The target was small ribosomal subunit protein uS17 from a Deltaproteobacteria bacterium.

Target sequence: MTDVQIEKRGHRRELMGVVIRNTMQKTVVVEVVRRVMHPEYKKYINVKKKYLVHDEKETAKTGDTISMIESRPISKLKKWRLKEVIKKGEVQ

Starting minibinder sequence: HHYEELAANAMRQAIIAEFRAEMAENREEIAELQAILRRLKRAKRRVGPGDREAQRIIQEDIAEAELLISMNREEIDDFEDFIEALQQ

This is the structural model for those sequences.
Amino acid sequence: MTDVQIEKRGHRRELMGVVIRNTMQKTVVVEVVRRVMHPEYKKYINVKKKYLVHDEKETAKTGDTISMIESRPISKLKKWRLKEVIKKGEVQ
Amino acid sequence: HHYEELAANAMRQAIIAEFRAEMAENREEIAELQAILRRLKRAKRRVGPGDREAQRIIQEDIAEAELLISMNREEIDDFEDFIEALQQ
């Protein structure tokens, strides 16, 4: 039990991204942007990746910045759960 | 012999290798999702039309699997574009 907890803690990932789609029940699509430096031009390339995130309480809305944590889902389809809404989207 | 050029080329090749490893993961995920999708469609037929709650749950899982497949394919396309740009 203790060894499993240590391994799980040390391998568990947290990510931050913006909700770009909220079209399914208890599920949002979150986009995470990471930057990769082009080694020759010394410029950053924005690499975007989308994640399907479980939102049990349906608290996240399109435009929100959220944190999500990798977890063991009952279903293999959703590997990420909403952890926190960090910043609510703005209407301008 | 220019060590700075060798170092830049090595870094470029490492980034390309990372992107290709991510694309391989995307392809494995698609294959797993397609297998899950086939099981879900069989399960939906076994439930029959009378259990509407089970029908709805399975249909939602089907839609999620299809969306995940689409997202993985889009990522592969994006990585291919990035690799092409790095090789220019």

All structures and binding effects described here were computed, not measured.

## Mutant 1

Taken alone, F82Y was predicted to give tighter binding than the starting design. Binder Phe82, on helix 2, had rested against target Ile45 and Val47. Tyrosine kept that packing, extended it to target Asn46 and hydrogen-bonded to the backbone of Asn46 and Lys48. Adding a hydroxyl while retaining the ring probably suited this strand, although binder Glu75 lost its bond to the target Lys50 backbone. F82Y was carried forward.

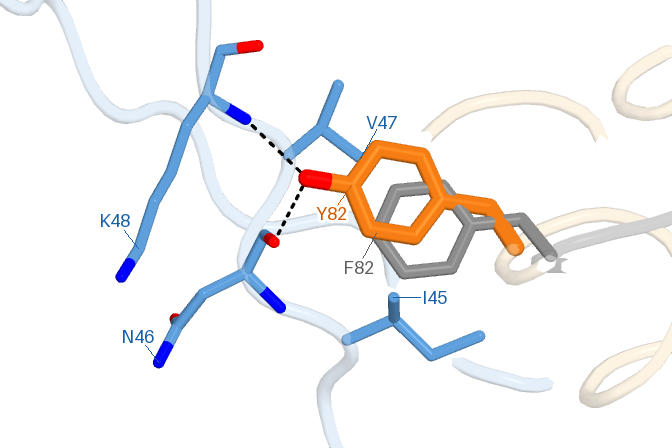
F82Y, with the old side chain in gray, the new one in orange and target Ile45, Asn46, Val47 and Lys48 in blue. Here and below, any dashes link polar atoms that lie close in one sampled model; the description keeps to bonds found in a majority of the models.

## Mutant 2

With F19Y, E64F and L68I, the binder was expected to bind far less tightly than the best design so far. Binder Phe19, on helix 1, had contacted target Val36 and Val47. On helix 2, Glu64 had paired with target Lys78, and Leu68 had covered target Leu52 and Leu77. The mutant could not be placed reliably, leaving the cause unresolved, and was discarded.

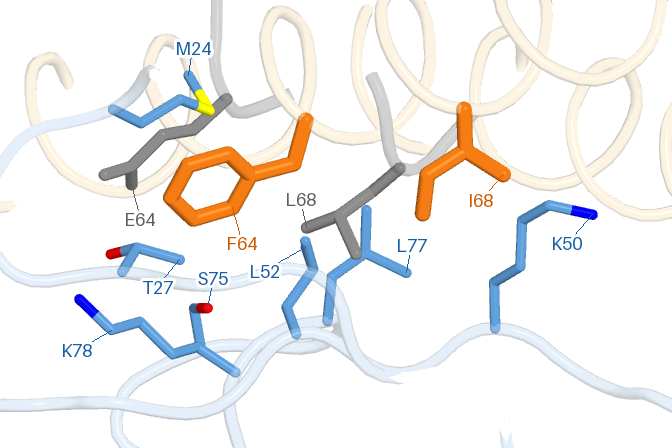
E64F and L68I near target Met24, Leu52, Leu77 and Lys78.

## Mutant 3

E64Q and Y82Q made a much looser binder in the prediction. Binder Gln64 touched target Leu52 and Leu77 but lacked the salt bridge to Lys78. Binder Gln82 made no lasting contact, and the binder shifted. Losing the tyrosine's packing and backbone bonds was a plausible cause, though not isolated. Neither edit was kept.

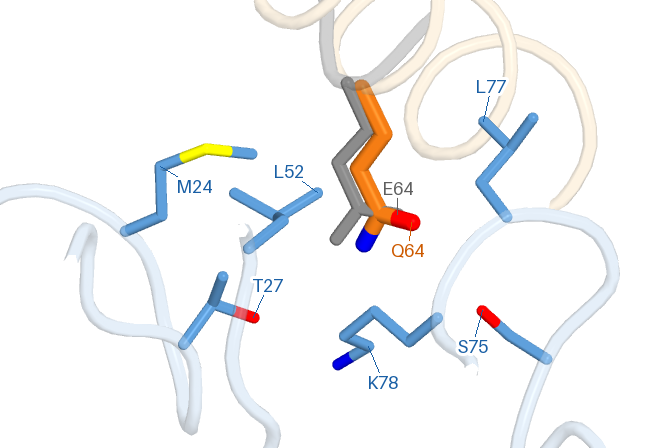
E64Q near target Met24, Leu52, Leu77 and Lys78.

## Mutant 4

Predicted binding by the A8P and Y82S mutant trailed that of the best design so far. Binder Ala8 had sat against target Pro39, which proline, a poor helix former, only grazed. Binder Ser82 brushed target Ile45 and Asn46 and seemed too short to supply the tyrosine's backbone bonds, despite its hydroxyl. Both edits were dropped.

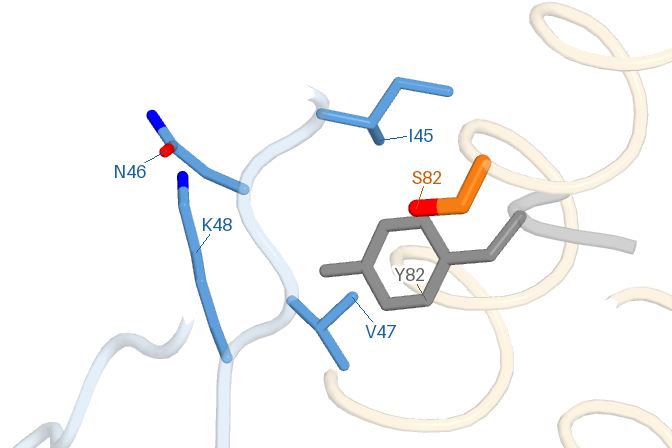
Y82S beside target Ile45, Asn46, Val47 and Lys48.

## Mutant 5

Next to the best design so far, the L67Q mutant was modelled to bind worse. Binder Leu67, on helix 2, had lightly touched target Arg21, Met24, Val29 and Leu52, whereas glutamine settled against Met24. A polar amide probably suited this largely hydrophobic patch less well, and leucine was retained.

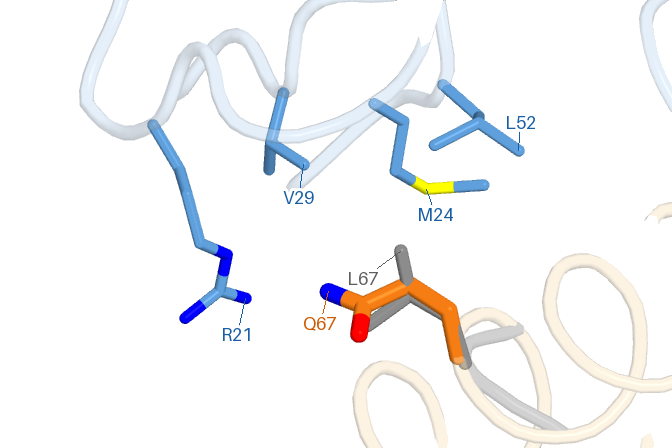
L67Q among target Arg21, Met24, Val29 and Leu52.

## Mutant 6

Taken together, L67E, E74N and L86S were predicted to weaken binding greatly. They put a charge at binder position 67, removed binder Glu74's salt bridge to target Lys50, and replaced the leucine that had lain against target His38 and Ile45. No dependable bound arrangement emerged, so their effects could not be separated. None was kept.

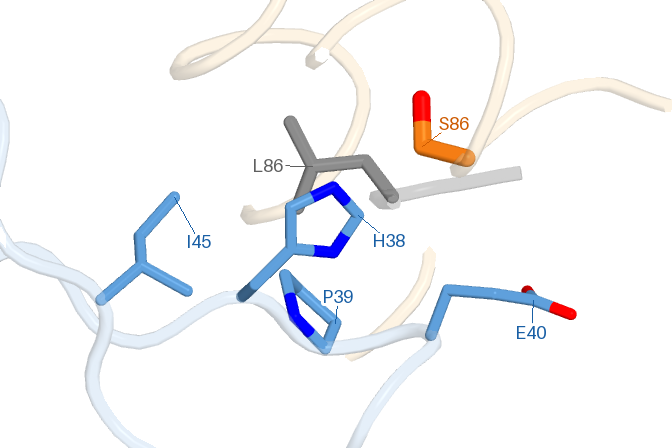
L86S near target His38, Pro39, Glu40 and Ile45.

## Mutant 7

With E64R, the binder was expected to bind more tightly. Binder Glu64 had contacted target Met24 and Leu52 and formed a salt bridge with Lys78. Arginine kept the first two contacts, lay against target Leu77 and Lys78, and hydrogen-bonded to Thr27. Elsewhere, binder Glu32 paired with target Lys76. The broader packing apparently outweighed placing two positive charges close together. E64R was carried forward.

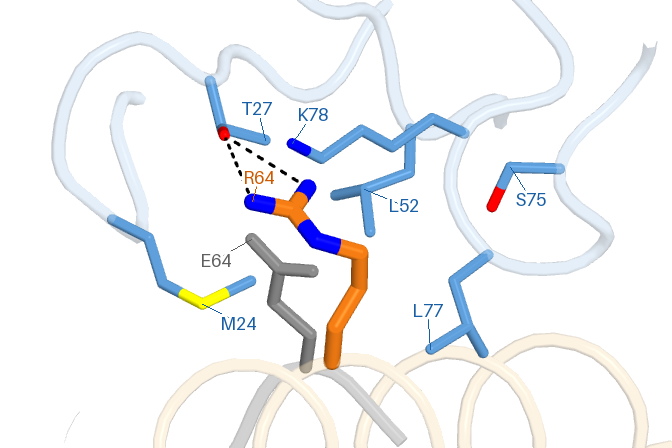
E64R among target Met24, Thr27, Leu52, Leu77 and Lys78.

## Mutant 8

E75N and D77A, both on helix 2, yielded a tighter predicted binder than the best design so far. Binder Asn75 exchanged the glutamate's salt bridge with target Lys49 for packing and a backbone hydrogen bond at Lys50. Binder Glu74 and Asp78 gained salt bridges to target Arg21 and Lys50, respectively. Position 77 had no stable contact before or after, but its contribution was not tested separately. Both edits were kept.

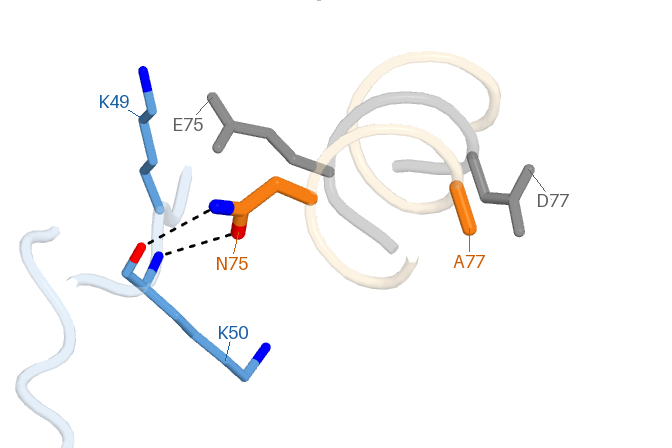
E75N and D77A with target Lys49 and Lys50.

## Mutant 9

Computed binding by the R12S, E18D and L86I mutant resembled that of the best design so far. Helix 1 lost two salt bridges, from binder Arg12 to target Glu40 and from binder Glu18 to target Arg34. Binder Ile86 still covered target His38 and Ile45 and added a backbone hydrogen bond with His38. The bridges may have mattered little, or their loss was offset. The edits were not adopted.

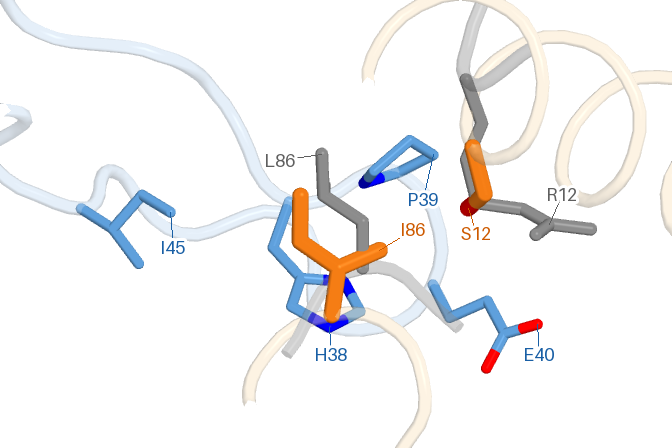
L86I and R12S near target His38, Pro39, Glu40 and Ile45.

## Mutant 10

Next to the best design so far, the E5Q, N75R and A85E mutant was predicted to bind about equally well. Binder Arg75 preserved the bond to the target Lys50 backbone, though it brought positive charge near Lys49. Binder Glu85 reached target Ile45, while position 5 remained without stable contacts. Several salt bridges disappeared elsewhere, so gains and losses may have cancelled. The mutant was set aside.

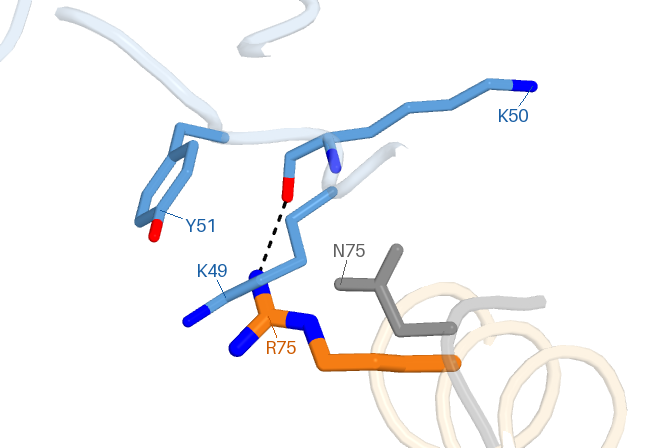
N75R beside target Lys49, Lys50 and Tyr51.

## Mutant 11

Taken together, M71K, N75Y and Y82E gave far weaker modelled binding. Binder Met71 had lain along target Lys50, Tyr51 and Leu52. The mutant docked differently, with binder Lys71 near the similarly charged target Arg34, and binder Glu82 against target Leu52 and Leu77 instead of Val47. Charging two packing positions may have disfavored the original arrangement. The edits were discarded.

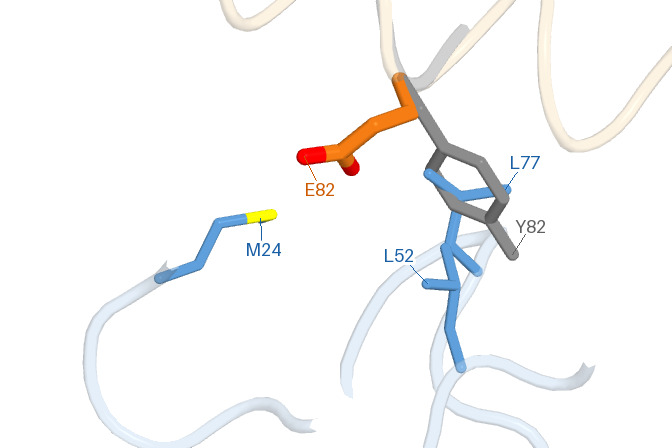
Y82E near target Met24, Leu52 and Leu77, with the old binder laid onto the new pose.

## Mutant 12

With M11Q, M71V and A85I, the binder was expected to bind more tightly. Binder Gln11 maintained the contact with target Pro39. Binder Val71 stayed on target Lys50 and traded Tyr51 and Leu52 for Val29. Binder Ile85 reached target Ile45, whereas alanine had only skimmed His38. Better hydrophobic fit along helix 2 was a possible explanation, but no edit could be credited alone. All three were carried forward.

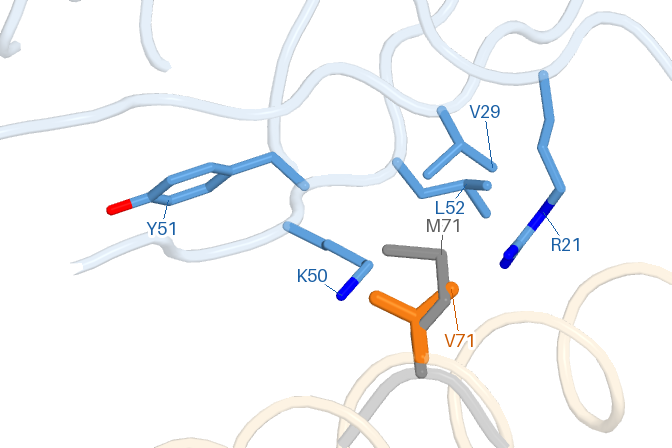
M71V among target Val29, Lys50, Tyr51 and Leu52.

## Mutant 13

N75W made the binder much looser in the prediction than the best design so far. Tryptophan retained the bond to the target Lys50 backbone and leaned on Lys49 and Tyr51. However, binder Val71 left target Val29, and binder Glu18 and Asp78 lost their salt bridges to target Arg34 and Lys50. The bulky ring probably disturbed the surrounding fit. Asparagine was retained.

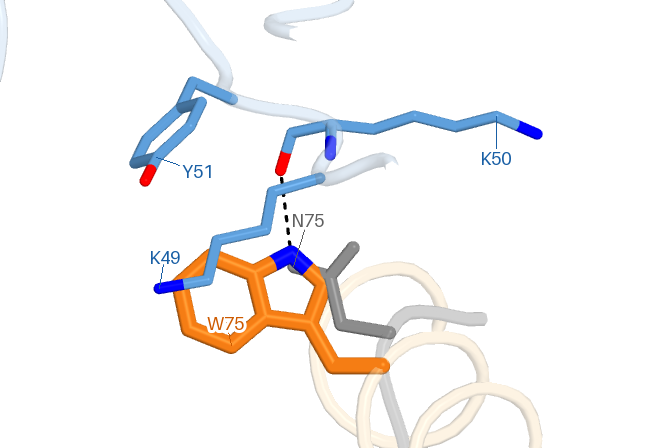
N75W beside target Lys49, Lys50 and Tyr51.

## Mutant 14

Predicted binding by the A65V and L67Y mutant fell far behind that of the best design so far. Binder Ala65 had just reached target Leu77, and binder Leu67 had rested on target Met24 and Leu52. In a different docking arrangement, the valine met target Pro39 and the tyrosine grazed Arg34 and Val36. The original site may have lacked room for the larger side chains. Neither edit was kept.

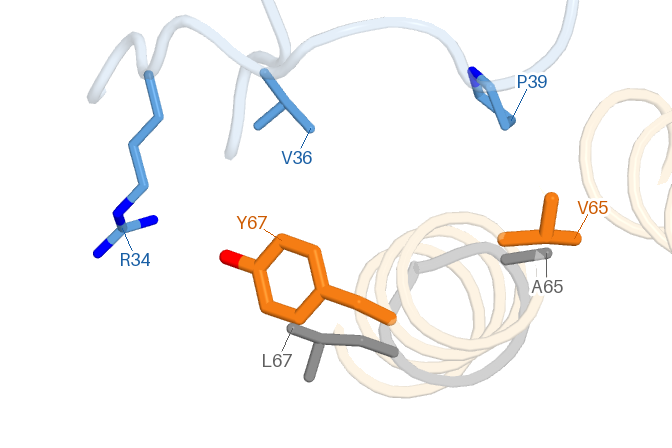
L67Y and A65V near target Arg34, Val36 and Pro39, with the old binder laid onto the new pose.

## Mutant 15

Next to the best design so far, the R12T, V71E and E74D mutant was computed to bind far worse. The binder relocated, and its Thr12 held none of the arginine's contacts with target Pro39 and Glu40. Binder Glu71 paired with target Arg13 and Arg34, while binder Asp74 met target Lys79 instead of Arg21 and Lys50. A carboxylate facing target Val29 may have been unfavorable, though this was not isolated. The edits were dropped.

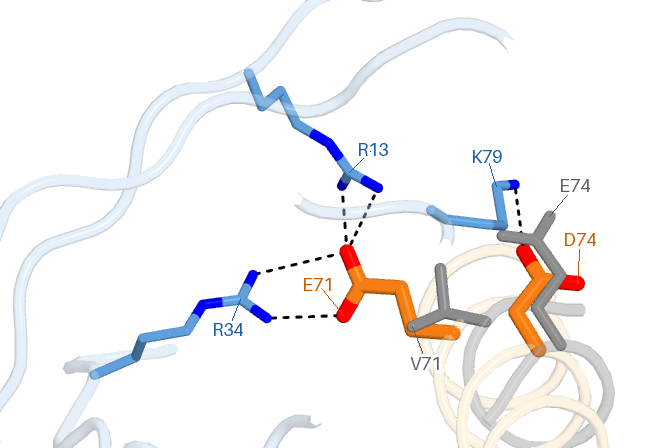
V71E and E74D near target Arg13, Arg34 and Lys79, with the old binder laid onto the new pose.

## Mutant 16

Taken together, A8P and R64I left predicted binding about unchanged. Binder Pro8 touched target Pro39 but no longer Glu40. Binder Ile64 stayed against target Leu77 and Lys78, giving up Met24 and the hydrogen bond to Thr27. Relief of charge repulsion may have compensated. Neither edit was adopted.

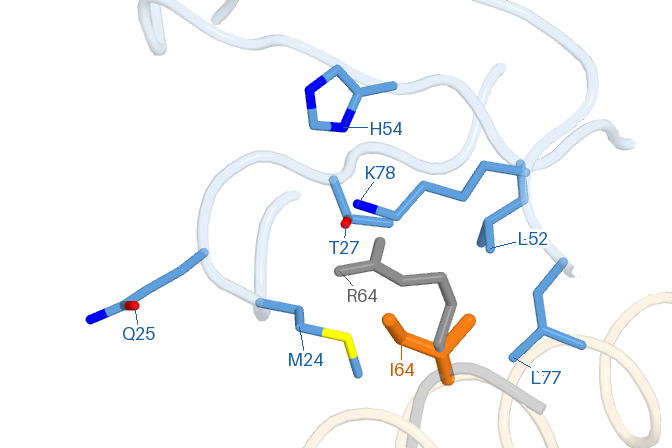
R64I near target Met24, Thr27, Leu77 and Lys78.

## Mutant 17

With A8V and R64I, the binder was expected to bind about as tightly as the best design so far. Binder Val8 preserved the alanine's contacts with target Pro39 and Glu40, and binder Ile64 again lay against target Leu77 and Lys78. This suggested that packing mattered more than positive charge at position 64. The edits were not carried forward.

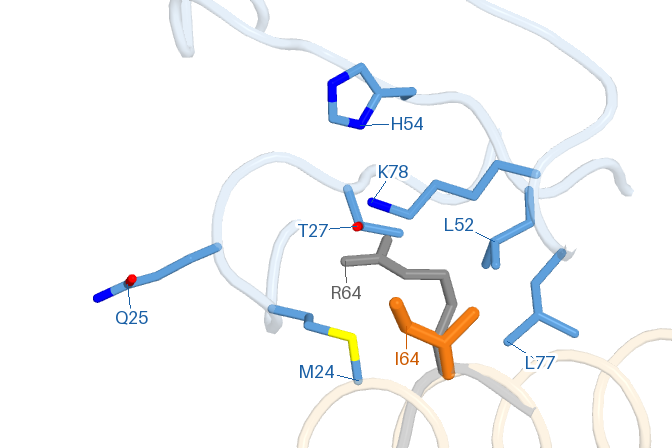
R64I with target Met24, Thr27, Leu52, Leu77 and Lys78.

## Final design and target preferences

Mutant 12 was the best overall, with far better predicted binding than the start and a confidently modelled interface. It carried M11Q, E64R, M71V, E75N, D77A, F82Y and A85I.

Final sequence: HHYEELAANAQRQAIIAEFRAEMAENREEIAELQAILRRLKRAKRRVGPGDREAQRIIQEDIARAELLISVNRENIADFEDYIEILQQ

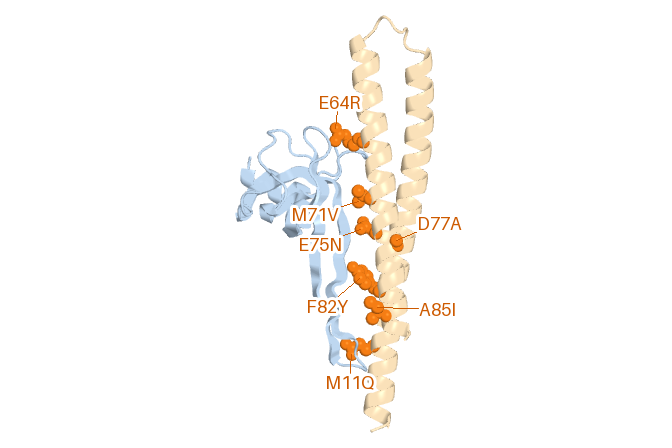
The final complex, with the target in pale blue, the binder in pale orange and side chains differing from the start as orange spheres.

The predictions favored a helix 2 that combined hydrophobic packing with hydrogen bonds to the target's backbone. The clearest preferences were tyrosine at binder position 82, along target Ile45 to Lys48, and a side chain at 64 that packed against target Leu77 and Lys78, with arginine or isoleucine serving. Leucine was preferred to glutamine at 67. With less direct support, the predictions favored binder Leu68 and Val71 over the target's Val29, Leu52 and Leu77 patch, Asn75 bonded to the target Lys50 backbone, acidic residues at 74 and 78 facing target Arg21 and Lys50, and aliphatic residues at 85 and 86 near target Ile45. Helix 1, which covered target Val36 and Pro39, tolerated more variation at positions 8, 12 and 18.

The predictions disfavored tryptophan at binder position 75. Mutants with several edits also fared poorly when they removed the ring at 82, introduced charge at 67 or 71, or enlarged 65 and 67 together.